Researcher: The target is YbaA, an uncharacterized protein from Escherichia coli O157:H7. Its sequence is: MKYVDGFVVAVPADKKDAYREMAAKAAPLFKEFGALRIVECWASDVPDGKVTDFRMAVKAEENEEVVFSWIEYPSKEVRDAANQKMMSDPRMKEFGESMPFDGKRMIYGGFESIIDE

The starting binder is a nanobody: QVQLVESGGALVQPGGSLRLSCAASGFTSSTYPMRWYRQAPGKEREWVATINPSGDFTAYEDSVKGRFTISRDDARNTVYLQMNSLKPEDTAVYYCAKAEGPSPFLSWMESWGQGTQVTVSS

Modelled complex:
């Protein structure tokens, strides 16, 4: 069963292309460190909720759209090693410095697959 | 308010040792990746060392491996850089940095201190 890193982030709508370019450049590095699959999804039909929703979860502002993303790894051990390697690889510095979004509002975490069909 | 205050920079002779301190306030340093950087005159700021939140993973730039050690004192909310066998090329302003989080992207989104000057010369 796969291990998944999940991300939700609010990105200014006029920075969609910048976000896509950064994600495309970063994907090979994730693969190098053991990721099986990287998927980045831009909001298409994200409804407003009464109690919560994707936009509320990241405090999305009116000019922002939600990105829903995940990275699949073969195990938690591979994912943890990959994150540690990327923490010490200065090639990642460019992405952190150039991210077209407010990192303080990004939410993320690691998830074990409980159904993988 | 996140604040990082570096101290301990000094003039030392080649082969000497220094210990830099980074006093953190406005956050708990053991919950974030922490780093040291340095910037020599006329050069870009370069990564020197990283310590993860739990402290069980550290990493170093190749030119300082075996000479520098990053560590943390949780009780004092302080990060250290022990620098041994100092060389003239280690002369720089040293900066402490707090990462925004442990994820690959948040780890490289950083808040910085003001720096402390280390000078290695005869």
């Amino acid at each position: 069963m796969k291990y998944v890193d999940g991300f939700v982030v609010a990105v200014p709508a006029d920075k969609k292309d910048a976000y896509r370019e950064m994600a495309a450049k970063a994907a090979p590095l994730f693969k190098e460190f053991g990721a099986l699959r990287i998927v980045e999804c831009w909001a298409s039909d994200v409804p407003d909720g009464k109690v919560t929703d994707f936009r509320m979860a990241v405090k999305a502002e009116e000019n922002e759209e939600v990105v829903f993303s995940w990275i699949e790894y073969p195990s938690k051990e591979v994912r943890d090693a990959a994150n540690q390697k990327m923490m010490s690889d200065p090639r990642m510095k460019e992405f952190g410095e150039s991210m077209p979004f407010d990192g303080k509002r990004m939410i993320y975490g690691g998830f074990e697959s409980i159904i993988d069909e | 308010q996140v604040q990082l205050v570096e101290s301990g920079g000094a003039l030392v002779q080649p082969g000497g040792s220094l210990r830099l301190s980074c006093a953190a306030s406005g956050f708990t340093s053991s919950t974030y990746p922490m780093r040291w950087y340095r910037q020599a005159p006329g050069k870009e700021r370069e990564w020197v060392a990283t310590i993860n939140p739990s402290g069980d993973f550290t990493a170093y730039e190749d030119s300082v491996k075996g000479r520098f050690t990053i560590s943390r004192d949780d009780a004092r909310n302080t990060v250290y850089l022990q620098m041994n066998s100092l060389k003239p090329e280690d002369t720089a302003v040293y900066y402490c940095a707090k990462a925004e989080g442990p994820s690959p992207f948040l780890s490289w989104m950083e808040s910085w201190g003001q720096g402390t000057q280390v000078t290695v010369s005869s």

Where does it sit?

Modeller: On a largely helical, methionine-rich surface around target Met86, Met87 and Met92, which it reaches mainly through its CDR3 loop. Numbering is sequential along each chain. None of these binders has been made or assayed, so all structures and outcomes are predictions.

Researcher: The first trial is Gly101→Tyr in CDR3, where glycine has no lasting target contact.

Modeller: It comes out slightly ahead in the prediction and becomes the working design. The tyrosine lies against target Gly103 and Lys104, probably burying a little more surface.

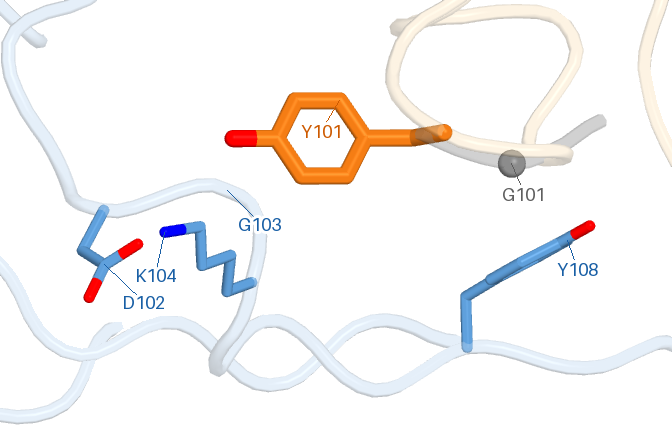
Gly101→Tyr near target Gly103 and Lys104, with the old side chain gray, the new one orange and target residues blue. Here and below, any dashes link polar atoms that lie close in one sampled model; only those that persist from model to model count as bonds in the text.

Researcher: What about Asn52→Ile, Ser103→Ile and Ser107→Val? Binder Asn52 meets target Met87, which Ser107 grazes, and Ser103 meets target Tyr108.

Modeller: Together they are predicted to weaken binding greatly. No reliable pose emerges, so no single edit can be blamed.

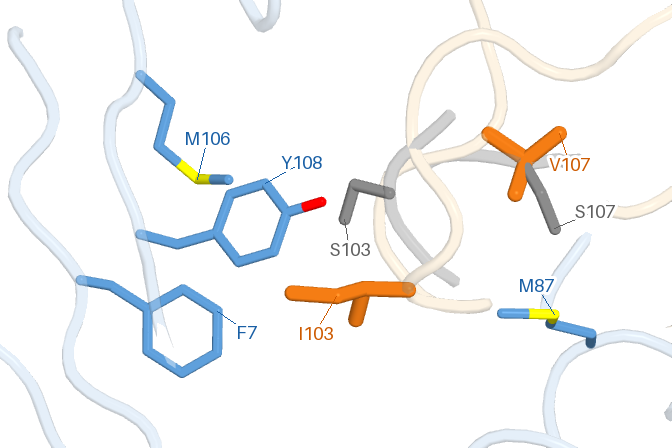
Ser103→Ile and Ser107→Val, with target Phe7, Met87, Met106 and Tyr108.

Researcher: And Leu106→Ala in CDR3? The leucine touches target Met99, Gly103 and Met106.

Modeller: Predicted binding is about unchanged, and the leucine stays. The binder shifts, bringing the alanine to target Met87, and contacts gained elsewhere may offset those lost.

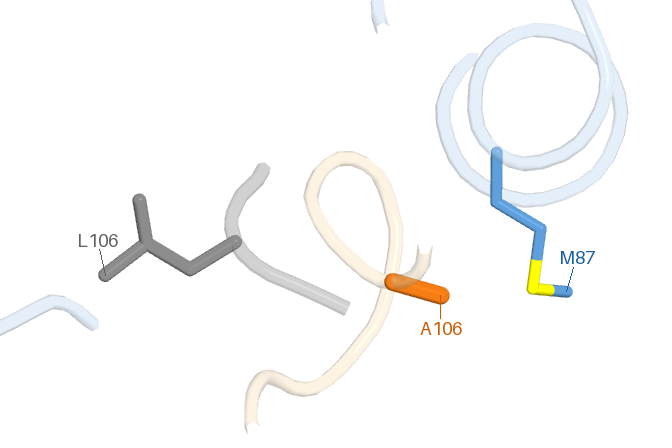
Leu106→Ala beside target Met87, with the old binder laid onto the new pose.

Researcher: Next is Trp108→Gln. This CDR3 tryptophan hydrogen-bonds to the target's Met86 backbone and covers its Met87 through Pro90, Met92 and Lys93.

Modeller: That variant is expected to be a weaker binder. In a shifted pose, glutamine hydrogen-bonds to the backbone of target Met86, Met87 and Asp89 but rests only against Met87 and Met92. Those bonds apparently cannot replace the broad ring.

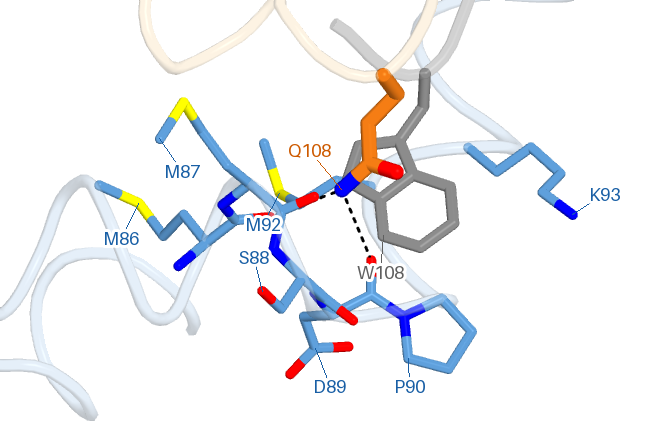
Trp108→Gln among target Met86, Met87, Asp89 and Met92.

Researcher: How does Arg35→Tyr fare? The CDR1 arginine hydrogen-bonds to the backbone of target Met87.

Modeller: It comes out behind in the prediction. The pose moves, and tyrosine only brushes that methionine. The rigid ring probably cannot reach the backbone as the long, flexible arginine does.

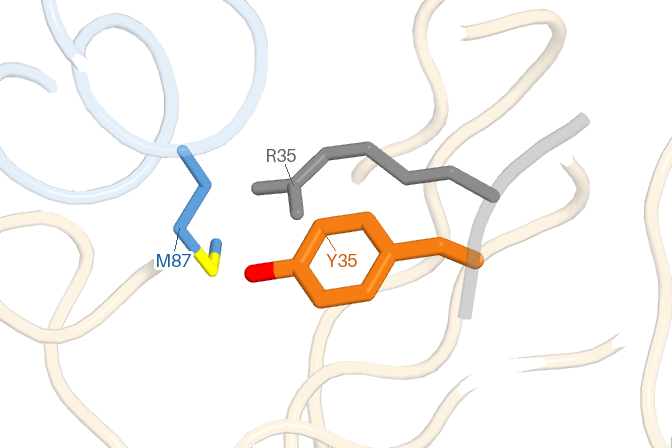
Arg35→Tyr beside target Met87.

Researcher: Take Thr50→Tyr, Phe57→Thr and Ser107→Tyr. In CDR2, Thr50 bonds to the target's Met87 backbone and Phe57 touches target Gln84 and Ser88. Binder Ser107 skims target Met87.

Modeller: This is expected to be a much weaker binder. It has no dependable placement, so contacts cannot say why.

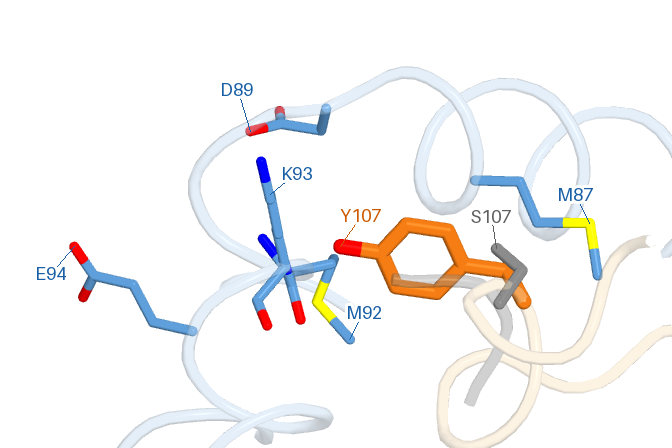
Ser107→Tyr, with target Met87, Asp89, Met92 and Lys93.

Researcher: Then Pro33→Leu, Ser103→Phe and Leu106→Ala? The proline touches target Met87, the serine target Tyr108, and the leucine target Met99, Gly103 and Met106.

Modeller: The combination falls far behind in the prediction, without a trustworthy pose to explain it. The working design still carries only Gly101→Tyr.

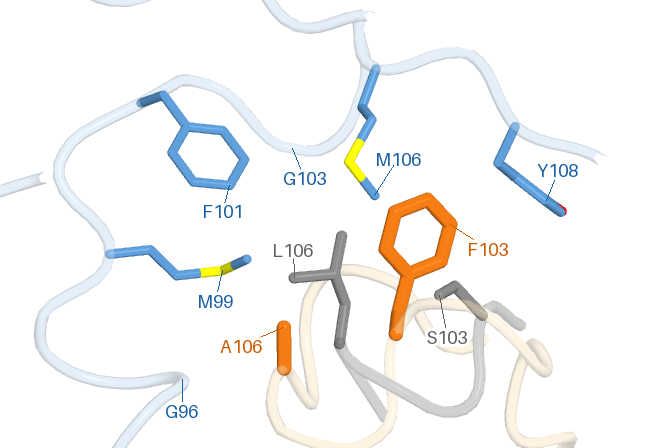
Leu106→Ala and Ser103→Phe, with target Met99, Gly103, Met106 and Tyr108.

Researcher: What of Pro33→Leu alone, at that CDR1 contact with target Met87?

Modeller: It is predicted to strengthen binding and is kept. Leucine holds the same contact, and binder Phe57 now reaches that methionine too. A larger hydrophobic side chain may enclose it more snugly.

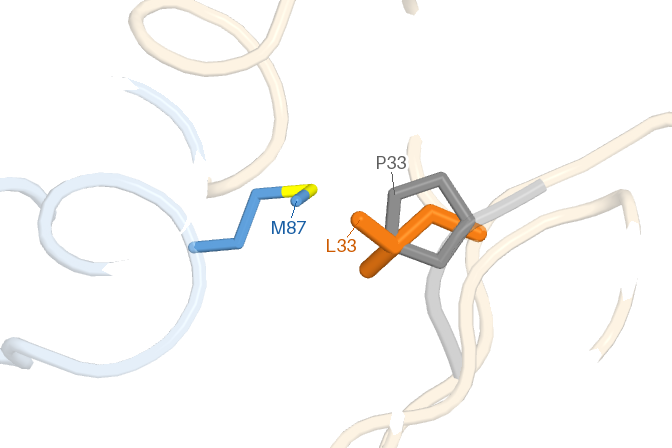
Pro33→Leu beside target Met87.

Researcher: Now Ser29→Leu, Thr31→Ser and Tyr101→Gly. Neither CDR1 residue touches the target consistently, while the tyrosine lies on target Gly103 and Lys104.

Modeller: The set edges slightly ahead in the prediction and is carried forward. Binder positions 29 and 31 still make no lasting contact, and glycine just grazes target Gly103. Elsewhere, binder Glu100 gains target Lys104 and binder Pro102 gains target Met106, though other contacts go. No one edit can take credit, but the tyrosine seems dispensable here.

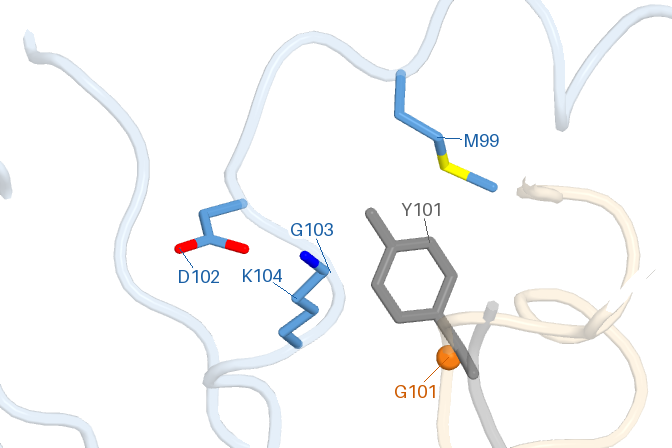
Tyr101→Gly near target Gly103 and Lys104.

Researcher: Consider Pro102→Val, Trp108→Val and Met109→His in CDR3. The proline meets target Met106, the tryptophan spans much of target Met86 to Lys93, and the methionine touches target Met99, Gly103 and Lys104.

Modeller: They are predicted to weaken binding sharply, leaving no credible pose. Losing the tryptophan plausibly contributes, though this trial does not isolate it.

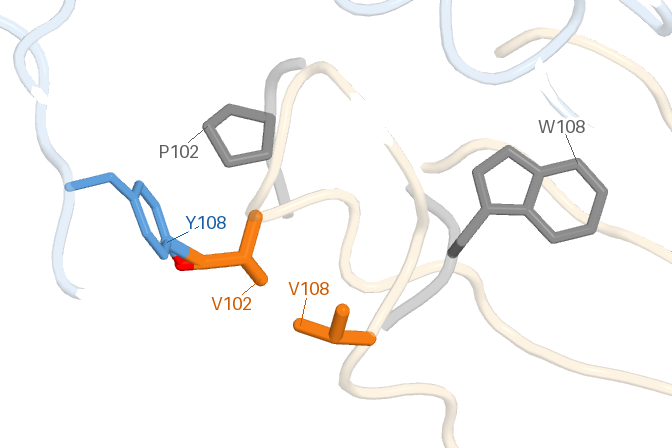
Trp108→Val and Pro102→Val with target Tyr108, the old binder laid onto the new pose.

Researcher: And Leu33→Ile, Pro102→Phe and Met109→Leu? The leucine sits on target Met87, and the other two have the contacts just described.

Modeller: A far weaker binder is expected. Its placement is uncertain and the cause unresolved, even though two of the edits look chemically mild.

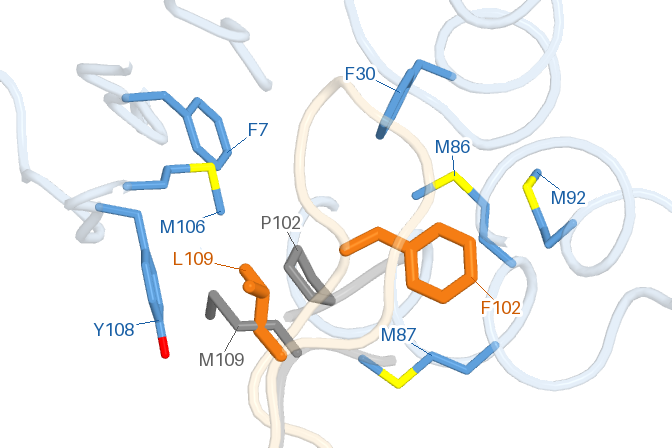
Pro102→Phe and Met109→Leu with target Phe30, Met92, Met106 and Tyr108, the old binder laid onto the new pose.

Researcher: What does Trp108→Phe do? The tryptophan still bonds to the target's Met86 backbone and covers the stretch beyond.

Modeller: It comes out far behind in the prediction. Phenylalanine retains target Met87, Met92 and Lys93 but loses the remaining contacts. It is smaller and has no ring NH to donate a hydrogen bond, and both differences probably matter.

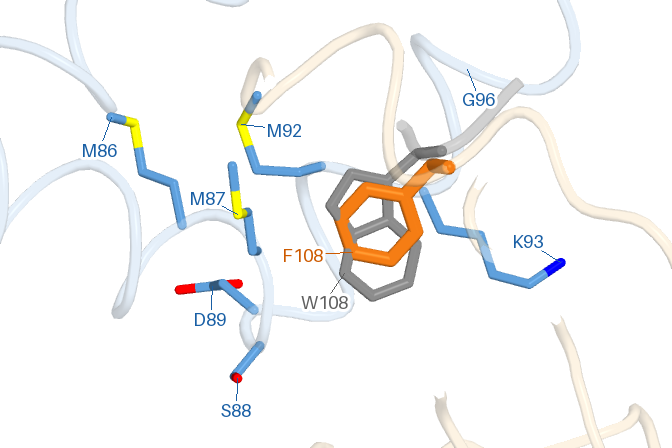
Trp108→Phe among target Met86, Met87, Met92 and Lys93.

Researcher: How about Leu106→Ala on the present working design? Here the leucine touches target Met99, Phe101, Gly103 and Met106.

Modeller: This variant is expected to be a stronger binder and becomes the working design. Alanine touches only target Met106, while binder Met109 takes up target Phe101. A smaller side chain may let the loop settle, but the earlier neutral result suggests this depends on the rest of the binder.

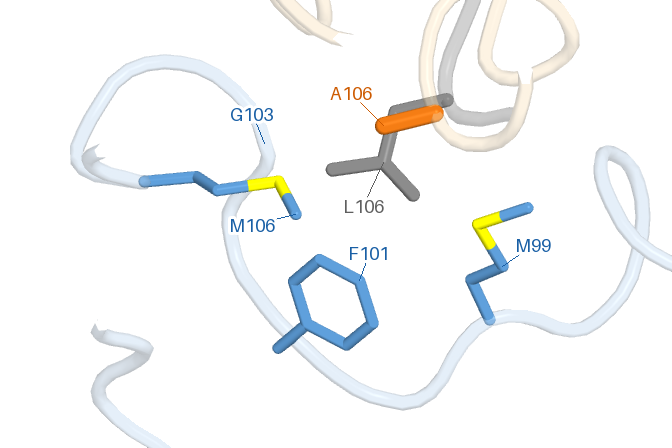
Leu106→Ala with target Met99, Phe101, Gly103 and Met106.

Researcher: And Trp108→Tyr? The tryptophan has its bond to target Met86 and lies against target Met87 through Asp89, Met92 and Lys93.

Modeller: The edit is predicted to weaken binding greatly. Tyrosine hydrogen-bonds along the target backbone from Met86 to Asp89 but makes narrower packing contact, and binder Arg45 and Thr50 lose their hydrogen bonds. As with glutamine, added polar contacts seem a poor substitute for tryptophan's shape.

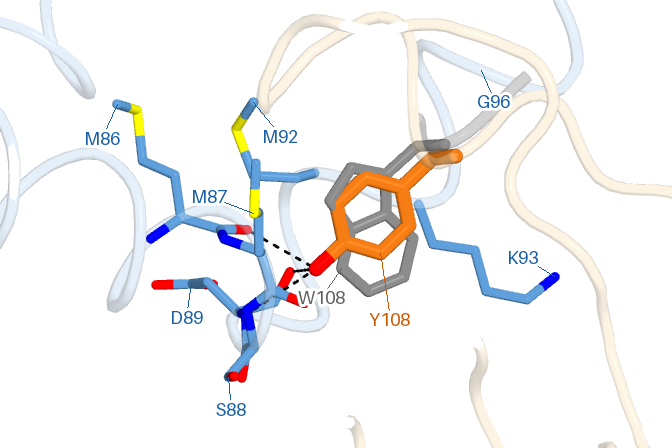
Trp108→Tyr with target Met86 through Asp89, Met92 and Lys93.

Researcher: Next, Pro104→Thr. This CDR3 proline sits against target Asn83, Met86, Met87 and Tyr108.

Modeller: It lands far behind in the prediction. Threonine adds a hydrogen bond to target Asn83 and keeps both methionines but loses target Tyr108. That modest change hardly explains the drop; perhaps proline's rigidity holds the loop in shape.

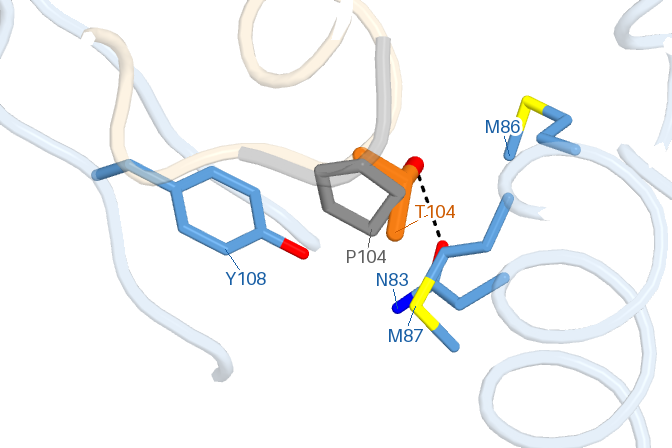
Pro104→Thr among target Asn83, Met86, Met87 and Tyr108.

Researcher: What happens with Glu100→Trp? The CDR3 glutamate lightly touches target Gly103 and Lys104.

Modeller: The result is expected to be a much weaker binder, with no reliable pose. The bulky ring might disturb the loop, but that is conjecture.

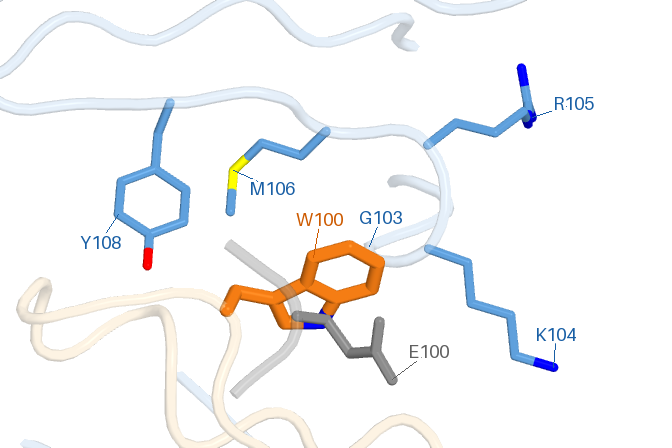
Glu100→Trp with target Gly103, Lys104, Arg105 and Tyr108.

Researcher: And Met109→Phe, where methionine lies against target Met99, Phe101 and Gly103?

Modeller: The prediction puts it far behind. Phenylalanine trades target Phe101 for Lys104, the pose shifts, and the binder's framework loses contacts with target Pro90 and Lys93. A rigid ring probably fits poorly where methionine can bend.

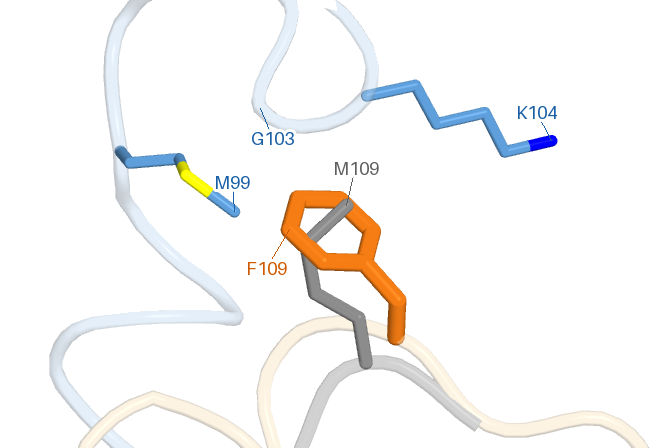
Met109→Phe with target Met99, Gly103 and Lys104, the old binder laid onto the new pose.

Researcher: Which design is best overall?

Modeller: The one carrying Ser29→Leu, Thr31→Ser, Pro33→Leu and Leu106→Ala, with position 101 back to glycine. It is expected to be a much stronger binder than the start, and its interface is confidently modelled. Its sequence is: QVQLVESGGALVQPGGSLRLSCAASGFTLSSYLMRWYRQAPGKEREWVATINPSGDFTAYEDSVKGRFTISRDDARNTVYLQMNSLKPEDTAVYYCAKAEGPSPFASWMESWGQGTQVTVSS

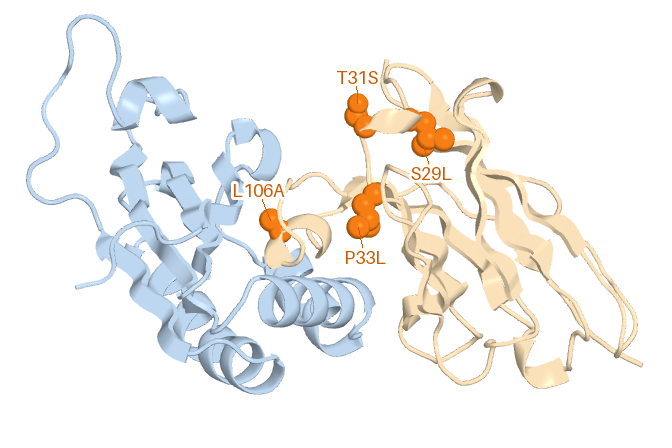
The final complex, with the target pale blue, the binder pale orange and side chains that differ from the start as orange spheres.

Researcher: So what does this target want from a binder?

Modeller: The predictions favor hydrophobic packing on its methionines, anchored by hydrogen bonds to its backbone. Around target Met87, that means binder Leu33 and Phe57 for packing, with Arg35 and Thr50 as donors. In CDR3 they favor broad Trp108, rigid Pro104, flexible Met109 and, in this setting, small Ala106. Binder Phe105 fills a hydrophobic patch including target Phe30, Met92 and Phe95, though no trial varies it.

They disfavor trading the binder's Trp108 or Pro104 for extra hydrogen bonds, shrinking Trp108 to phenylalanine, and the aromatic replacements tried at binder positions 35, 100 and 109.